The surface this antibody covers on TusB, a sulfurtransferase complex subunit from Alteromonas, runs from a helix through a short loop rich in serine and threonine and onto a beta strand, with neighbouring helices and loops around the rim. Every structure and effect on binding described here is a model's prediction, plausible but unmeasured.

The target sequence: MLILITHPHLSSADKSLLSATIKQSTFVAVVCIGDGVYAPMLNHALFEALLTSTTGNIELCALKDDMATRGANSVQGIKPISNQDFAVLSSAHQQWVTL

The starting antibody Fv: VH: EVKLDETGGGLVQPGRPMKLSCVASGFNFDAYDQNWVRQSPEKGLEWVAQIENFVLDYETYYSDSVKGRFTISRDDSKSSVYLQMNNLRAEDMGIYYCTSISYKDHYWGQGTLVTVSA VL: DVVMTQTPLSLPVSLGDQASISCRSSQSSQGRFNGPNLHWYLQKPGQSPKLLIYKASNRASGVPDRFSGSGSGTDFTLKISRVEAEDLGVYFCSQWLNNRQTFGGGTKLEIK

Modelled complex:
């Protein structure tokens, strides 16, 4: 499952959907793109919980070009990735959800 | 100062219940996953149970050796985690640690001794 | 079930020596871009374990830079570049996978 975060602020419904998707999926890649690259800083408790997850099946990434154009700082544990890396992730997953 | 303080250990007869408690201070307990880990000379360190934080909806997980007998719970308003142990066996004997886990901070208490003897 | 194997079981050293401890997991916890959920702890005599290294290679807060972790997949190493007296004790590796934690059997670092 590929989860795209495109907004800086996540609603409680968005957080519930994210949690449910992670629990129902074998493998999840969470990728912050566009304005979503601000989400790790603005939703601190959620991203700490995702980083803490012990399923072993979650990857947390942010698109580095989108971070650079916005001046968004990196967050420890959130991997900055290239557009090529994102293409690899997208090809590895059959389903995706946009938040 | 980070502190985890386990209580409730002691001597118990086989087949009897016991409840462990752990009170935390000095960090944002609500955002951490809570676990119990036990240590014995025979088995070393052995994870017992986990309860996830509120963001992941407090899901619980148990080792196969305790599943169906032990129940982990937490009360974030009291910064506390509990372990209800039913039908205790000799193999459950050991020092029980509560642990509070984030991706980068892993806090351990000093442990409480559980002795299972006739 | 994950099995964690540590070698050696006992590591006698002189103060100032370099020490190297190996941990092997039967199953990887590593993702494509995120490091493995593998950690190192030190348990000093009479104390509970304390975190040294998280996610294979990151030093925990307050841990001296003489400690370093490396490895990926299923093979991991903890190195101490210059052993000091406060480094003596039992070292454990640990991995989280499928919401379950597994510990290695421990490596006792002791004076020759």
């Amino acid at each position: 499952m590929l989860i795209l975060i495109t907004h800086p602020h996540l609603s409680s419904a968005d957080k519930s959907l994210l949690s449910a998707t992670i629990k129902q999926s074998t493998f999840v890649a969470v990728v912050c793109i566009g304005d979503g690259v601000y989400a790790p800083m603005l939703n601190h408790a959620l991203f700490e919980a995702l980083l803490t997850s012990t399923t072993g099946n979650i990857e947390l990434c942010a698109l580095k070009d989108d971070m650079a154009t916005r001046g968004a700082n990196s967050v420890q544990g959130i991997k900055p990735i290239s557009n090529q890396d994102f293409a690899v992730l997208s090809s590895a997953h059959q389903q995706w959800v946009t938040l | 100062e980070v502190k985890l303080d386990e209580t409730g250990g002691g001597l118990v007869q086989p087949g009897r219940p016991m409840k462990l408690s752990c009170v935390a201070s000095g960090f944002n307990f609500d955002a951490y996953d809570q676990n119990w880990v036990r240590q014995s000379p025979e088995k070393g360190l052995e994870w017992v149970a986990q309860i996830e934080n509120f963001v992941l909806d407090y899901e619980t997980y148990y080792s196969d050796s305790v599943k169906g007998r032990f129940t982990i719970s937490r009360d974030d308003s009291k910064s506390s985690v509990y372990l209800q142990m039913n039908n205790l066996r000799a193999e459950d004997m050991g020092i029980y640690y509560c642990t509070s886990i984030s991706y980068k901070d892993h806090y351990w208490g000093q442990g409480t001794l559980v002795t299972v003897s006739a | 079930d994950v099995v964690m194997t540590q070698t050696p079981l006992s590591l006698p050293v002189s103060l100032g020596d370099q020490a190297s401890i190996s941990c092997r997991s039967s199953q990887s916890s590593q993702g494509r871009f995120n490091g493995p959920n593998l950690h190192w702890y030190l348990q000093k005599p009479g104390q509970s374990p304390k975190l040294l290294i998280y996610k294979a290679s990151n030093r925990a807060s307050g841990v001296p830079d003489r400690f370093s972790g490396s490895g990926s997949g299923t093979d991991f190493t903890l190195k101490i570049s210059r052993v000091e007296a406060e480094d003596l004790g039992v070292y454990f590796c640990s991995q989280w996978l499928n919401n379950r934690q597994t510990f290695g059997g421990g490596t006792k670092l002791e004076i020759k």

Numbering is sequential along each chain and follows no antibody scheme. Antibody residues are marked heavy-chain or light-chain; the others belong to the target. Each design modifies the current lead, initially the starting Fv.

The first swap is heavy-chain L56I, in CDR-H2, where the leucine grazes target Ser19 and Lys23. Predicted binding is about the same, and the lead stays. The isoleucine rests against Ile22, apparently trading one modest contact for another.

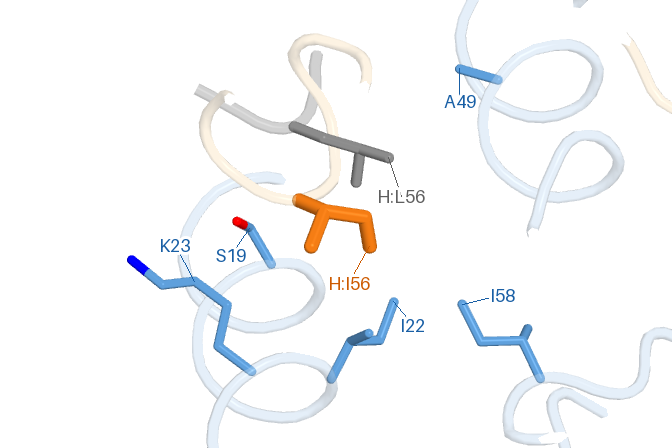
Heavy-chain L56I, with the old side chain gray, the new one orange, and target residues including Ser19, Ile22 and Lys23 blue. Here and below, any dashes link polar atoms that lie close in one sampled model; the discussion ignores those that don't recur across predictions.

Heavy-chain L56E/D57K comes next, with light-chain L97V. All the old residues make only faint contact: the heavy-chain pair around Ser19 and Lys23, the light-chain leucine at Thr54. Predicted binding is weaker, so the swaps are dropped. The glutamate hydrogen-bonds to Ser53 and the lysine meets Ser19, but the new valine has no lasting contact, and heavy-chain Val55 leaves Leu46. That lost hydrophobic contact may matter, though no single swap can be blamed.

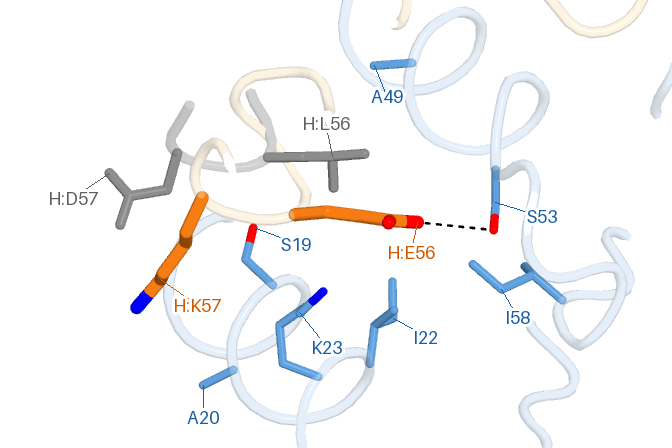
Heavy-chain L56E/D57K near target Ser19, Lys23 and Ser53.

Light-chain Q30P/G31L/N34Q reworks CDR-L1. The old glutamine has no stable contact, the glycine brushes Glu59, and the asparagine lies against Glu59 while hydrogen-bonding to the Leu60 backbone. This design has stronger predicted binding and becomes the current lead. Proline and leucine both reach Phe27. The new glutamine keeps the Leu60 bond, adds one to the Gly77 backbone, and bonds to Glu59 through its own backbone. Covering an aromatic ring and extending the hydrogen bonds could both help, but their contributions cannot be separated.

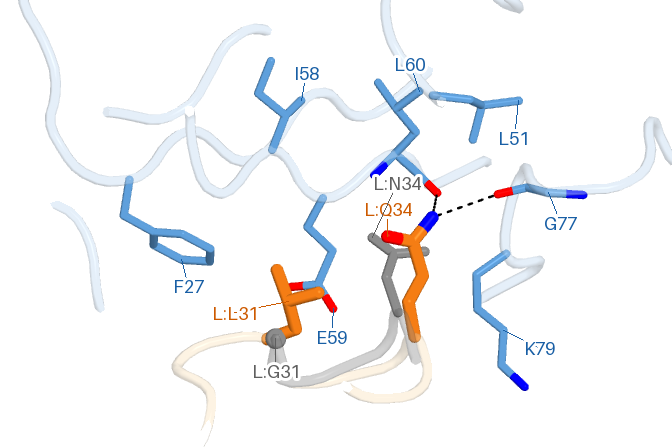
Light-chain G31L/N34Q with target Phe27, Glu59, Leu60 and Gly77.

Another design combines heavy-chain A31F/V55T with light-chain N98R. The alanine skims Ala49 and Thr52, and the asparagine skims Asn57; the valine sits on Leu46, Ala49 and Leu50, its backbone bonded to Ser19. Predicted binding hardly moves, and the lead stands. The phenylalanine reaches Ala45, the threonine retains Leu46 and Ala49, and the arginine pairs backbones with Thr55. Heavy-chain hydrogen bonds to Thr55 and Ala49 disappear, perhaps cancelling the gains.

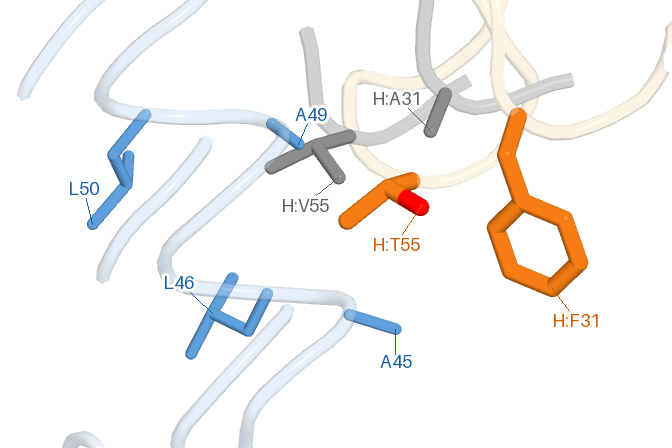
Heavy-chain A31F/V55T beside target Ala45, Leu46, Ala49 and Leu50.

In CDR-H1, heavy-chain D33F replaces an aspartate in loose contact with Thr52, Ser53 and Thr54. Predicted binding is much stronger, making this the current lead. The ring settles on Thr52 and Ser53, where the helix gives way to the loop. Nearby, heavy-chain Val55 gains Ala45 and heavy-chain Leu56 gains Ala49, while some hydrogen bonds shift or vanish. The phenylalanine probably fills space that the aspartate left open, and avoids the cost of partly burying a charge.

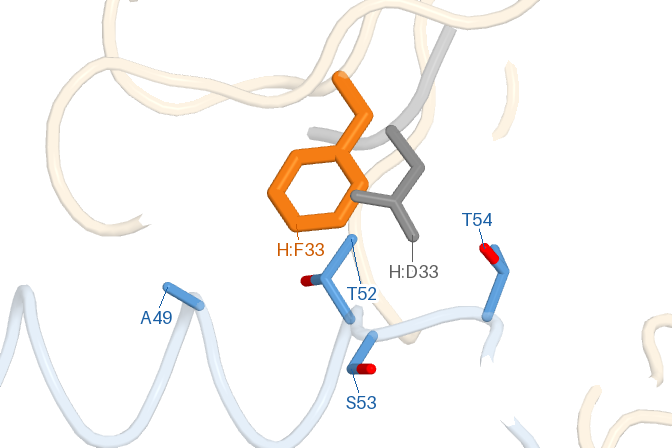
Heavy-chain D33F with target Ala49, Thr52, Ser53 and Thr54.

Heavy-chain L56V shortens a leucine that now rests on Ala49 and hydrogen-bonds to Lys23 through its backbone. The result is weaker predicted binding, and leucine stays. Valine touches Ile22, Lys23 and Thr55 but lacks the backbone bond. Heavy-chain Phe33 also loses Ser53, and heavy-chain Val55 loses Ala45 and Leu46, suggesting that a side chain branched close to the backbone unsettles its neighbours in this lead.

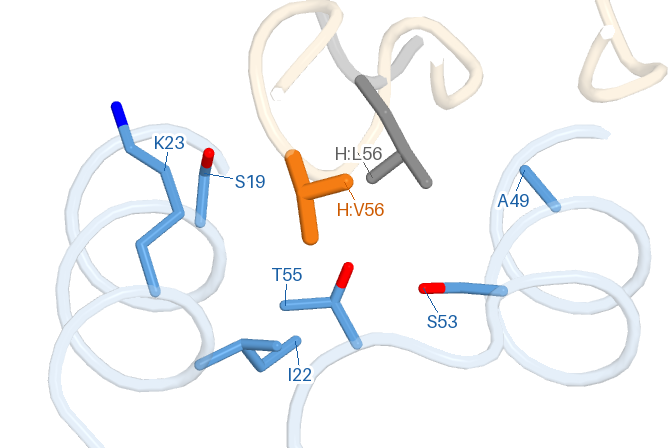
Heavy-chain L56V among target Ile22, Lys23, Ala49 and Thr55.

Heavy-chain L56I returns, this time replacing the leucine engaged with Ala49 and Lys23. Predicted binding is far weaker, and the swap is discarded. Isoleucine again turns to Ile22. The Lys23 bond goes, as do the contacts of heavy-chain Phe33 with Ser53 and heavy-chain Val55 with Ala45, and the bond from heavy-chain Tyr103 to Gln76. The same swap was neutral earlier, probably because the leucine then had less to lose. The contacts do not clearly explain why isoleucine fares worse than valine.

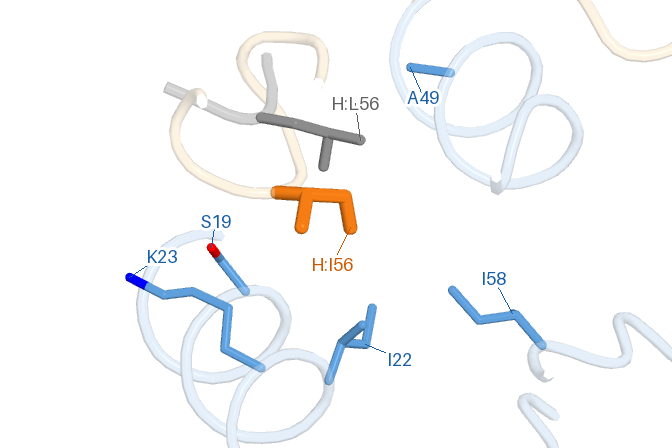
Heavy-chain L56I alongside target Ile22, Lys23 and Ala49.

Light-chain Y54Q changes a framework tyrosine that hydrogen-bonds to Gln76. With predicted binding essentially level, the lead is unchanged. The glutamine makes no lasting contact, while heavy-chain Lys104 moves against Gln76. The tyrosine's bond seems dispensable.

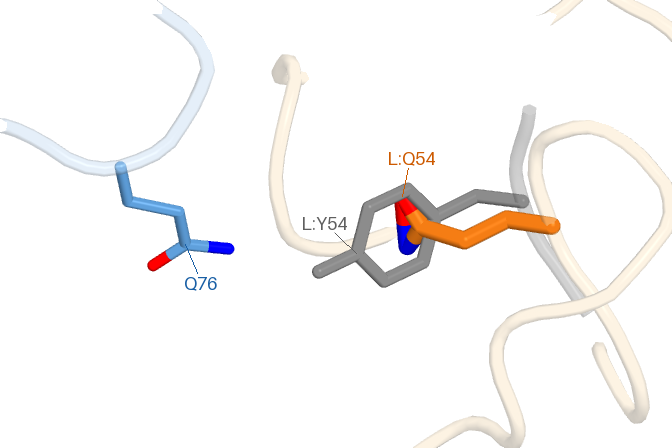
Light-chain Y54Q and target Gln76.

The next design joins heavy-chain L56F/S102E to light-chain L31D. The heavy-chain leucine holds Lys23 and Ala49, the CDR-H3 serine grazes Glu48 and Thr52, and the light-chain leucine lies across Phe27 and the stretch from Gly56 to Glu59. Binding is predicted to be much weaker, so none is kept. The phenylalanine preserves the Lys23 bond, the glutamate remains peripheral, and the aspartate only brushes Ile58 and Glu59. Uncovering Phe27 and placing acids near Glu48 and Glu59 are plausible costs, though neither is tested alone.

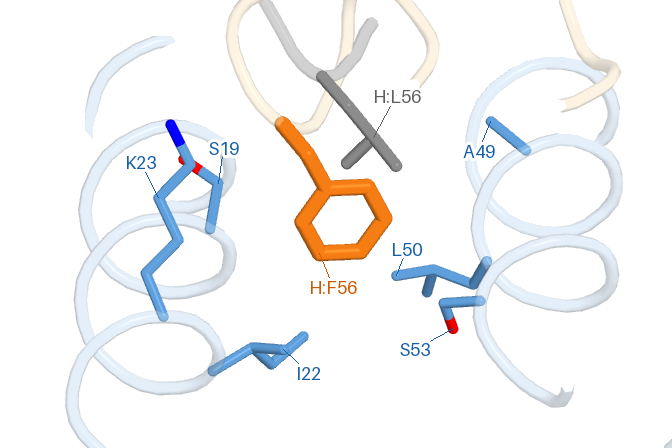
Heavy-chain L56F with target Ile22, Lys23 and Leu50.

Heavy-chain D57E lengthens an aspartate at the fringe of Ser19 and Lys23. There is no real change in predicted binding, or in the lead. The glutamate scarcely reaches Lys23, consistent with a position that contributes little.

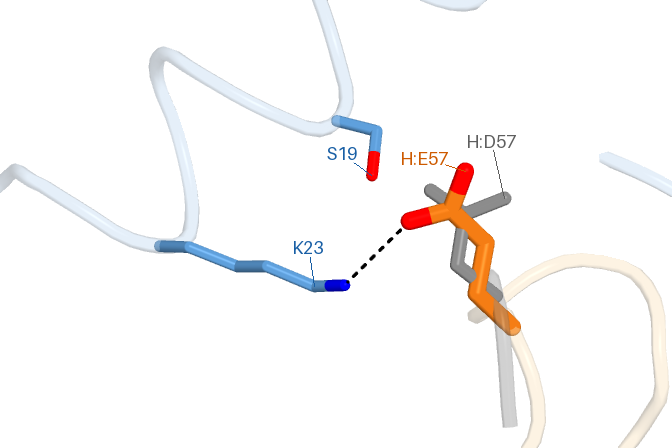
Heavy-chain D57E near target Ser19 and Lys23.

In CDR-L3, light-chain L97M replaces a leucine that skims Thr54, Thr55 and Gly56. Predicted binding holds steady, and the swap is not carried forward. Methionine sits just as loosely by the threonines, so its flexibility appears to buy nothing.

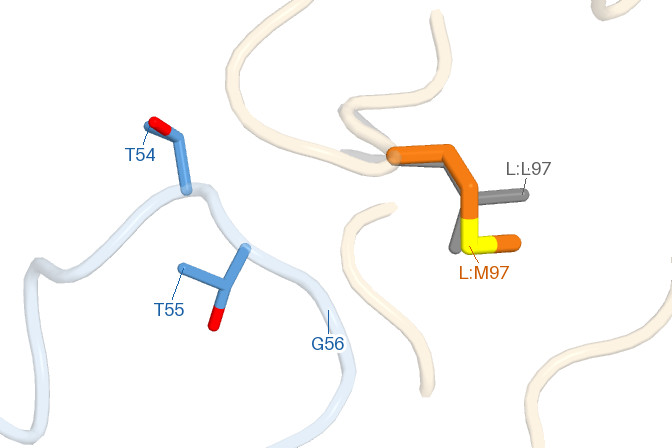
Light-chain L97M beside target Thr54, Thr55 and Gly56.

Heavy-chain V55Y/L56F is paired with light-chain L31S. The valine covers Ala45, Leu46 and Ala49, its neighbouring leucine holds Lys23 and Ala49, and the light-chain leucine spans Phe27 and Gly56 through Glu59. Predicted binding comes out weaker, leaving the lead in place. The tyrosine keeps the valine's partners and the phenylalanine spreads over Ser19, Ile22, Lys23, Ala49 and Leu50, though without the backbone bond. The serine offers just a hydrogen bond to Glu59. Losing the light-chain leucine's nonpolar coverage is again a possible cause, but heavy-chain L56F accompanies it both times.

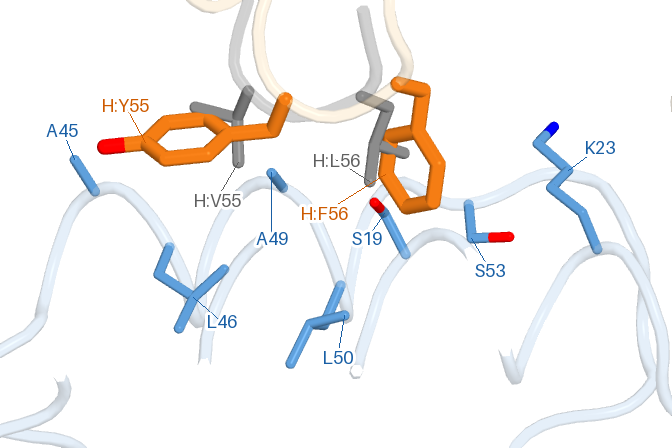
Heavy-chain V55Y/L56F with target Lys23, Ala45, Leu46, Ala49 and Leu50.

Light-chain N37G removes a side chain that hydrogen-bonds to the Ser53 backbone. The design is predicted to bind about as well, and the lead remains. Glycine makes no stable contact, while light-chain Pro30 picks up Asn57. The lost bond may be worth little more than the bonds to water that could replace it.

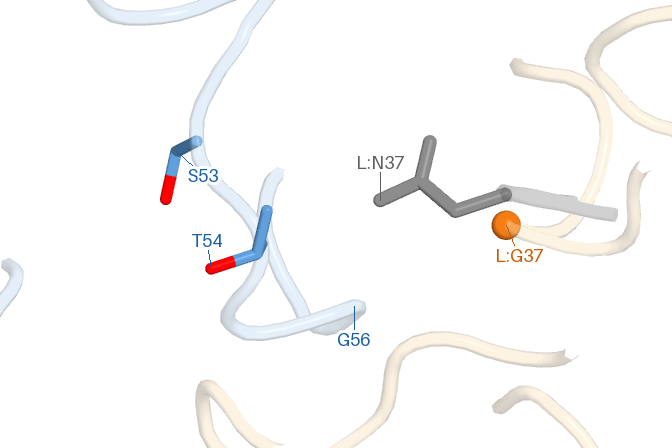
Light-chain N37G near target Ser53, Thr54 and Gly56.

Heavy-chain E59D comes with light-chain R32N/L97Y. The glutamate forms a salt bridge with Lys23, the arginine leans on Val88 and bonds through its backbone to target Glu59, and the leucine grazes Thr54 through Gly56. Predicted binding is little changed, so the lead stays. Aspartate preserves the salt bridge, asparagine keeps the backbone bond without Val88, and tyrosine remains marginal. Retaining those polar links probably explains the tolerance.

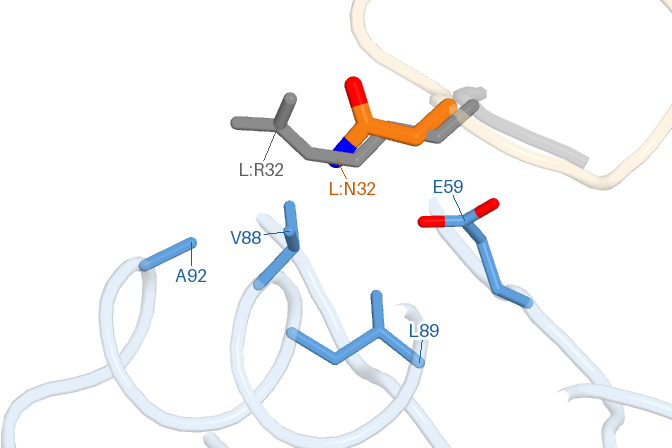
Light-chain R32N with target Glu59, Val88, Leu89 and Ala92.

Light-chain N98Q alters a residue whose backbone hydrogen-bonds to that of Thr55. Predicted binding is similar, and the swap is not adopted. Glutamine makes the same bond, as expected for an interaction that does not use the side chain.

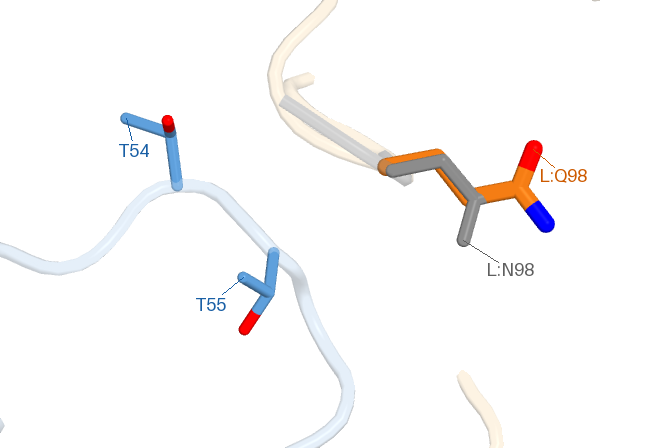
Light-chain N98Q beside target Thr54 and Thr55.

The best design overall carries heavy-chain D33F and light-chain Q30P/G31L/N34Q. Its predicted binding is much stronger than that of the starting Fv, and its interface is modelled with confidence.

Its sequence: VH: EVKLDETGGGLVQPGRPMKLSCVASGFNFDAYFQNWVRQSPEKGLEWVAQIENFVLDYETYYSDSVKGRFTISRDDSKSSVYLQMNNLRAEDMGIYYCTSISYKDHYWGQGTLVTVSA VL: DVVMTQTPLSLPVSLGDQASISCRSSQSSPLRFQGPNLHWYLQKPGQSPKLLIYKASNRASGVPDRFSGSGSGTDFTLKISRVEAEDLGVYFCSQWLNNRQTFGGGTKLEIK

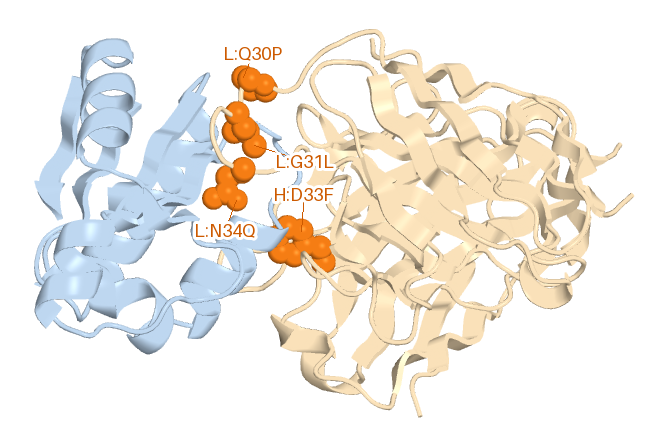
The whole final complex, with the target pale blue, the antibody pale orange, and side chains that differ from the start as orange spheres.

Against this face of TusB, the predictions favor well-fitted nonpolar side chains supported by backbone hydrogen bonds. The clearest case is phenylalanine at heavy-chain 33, over target Thr52 and Ser53. In CDR-L1 they favor light-chain Pro30, Leu31 and Gln34 as a set, covering target Phe27 and bonding to Glu59, Leu60 and Gly77. With those in place, heavy-chain 56 does best as leucine, next to a residue such as heavy-chain Val55 that covers the target helix around Leu46.

The modelled interface also rests on positions that were never swapped: the aromatic light-chain Phe33 against target Ile81 and Leu89, heavy-chain Tyr103 against Leu51 and Gln76, and light-chain Trp96 and Asn99 at target Thr54. Acids at heavy-chain 52 and 59 pair with Lys23, and either acid appears to serve at 59. Light-chain 32, 37, 54, 97 and 98 each tolerate some change without benefit. The predictions argue against valine or isoleucine at heavy-chain 56 once the leucine is engaged and, less certainly because those swaps came in groups, against a small polar residue at light-chain 31 or added negative charge near target Glu48 and Glu59.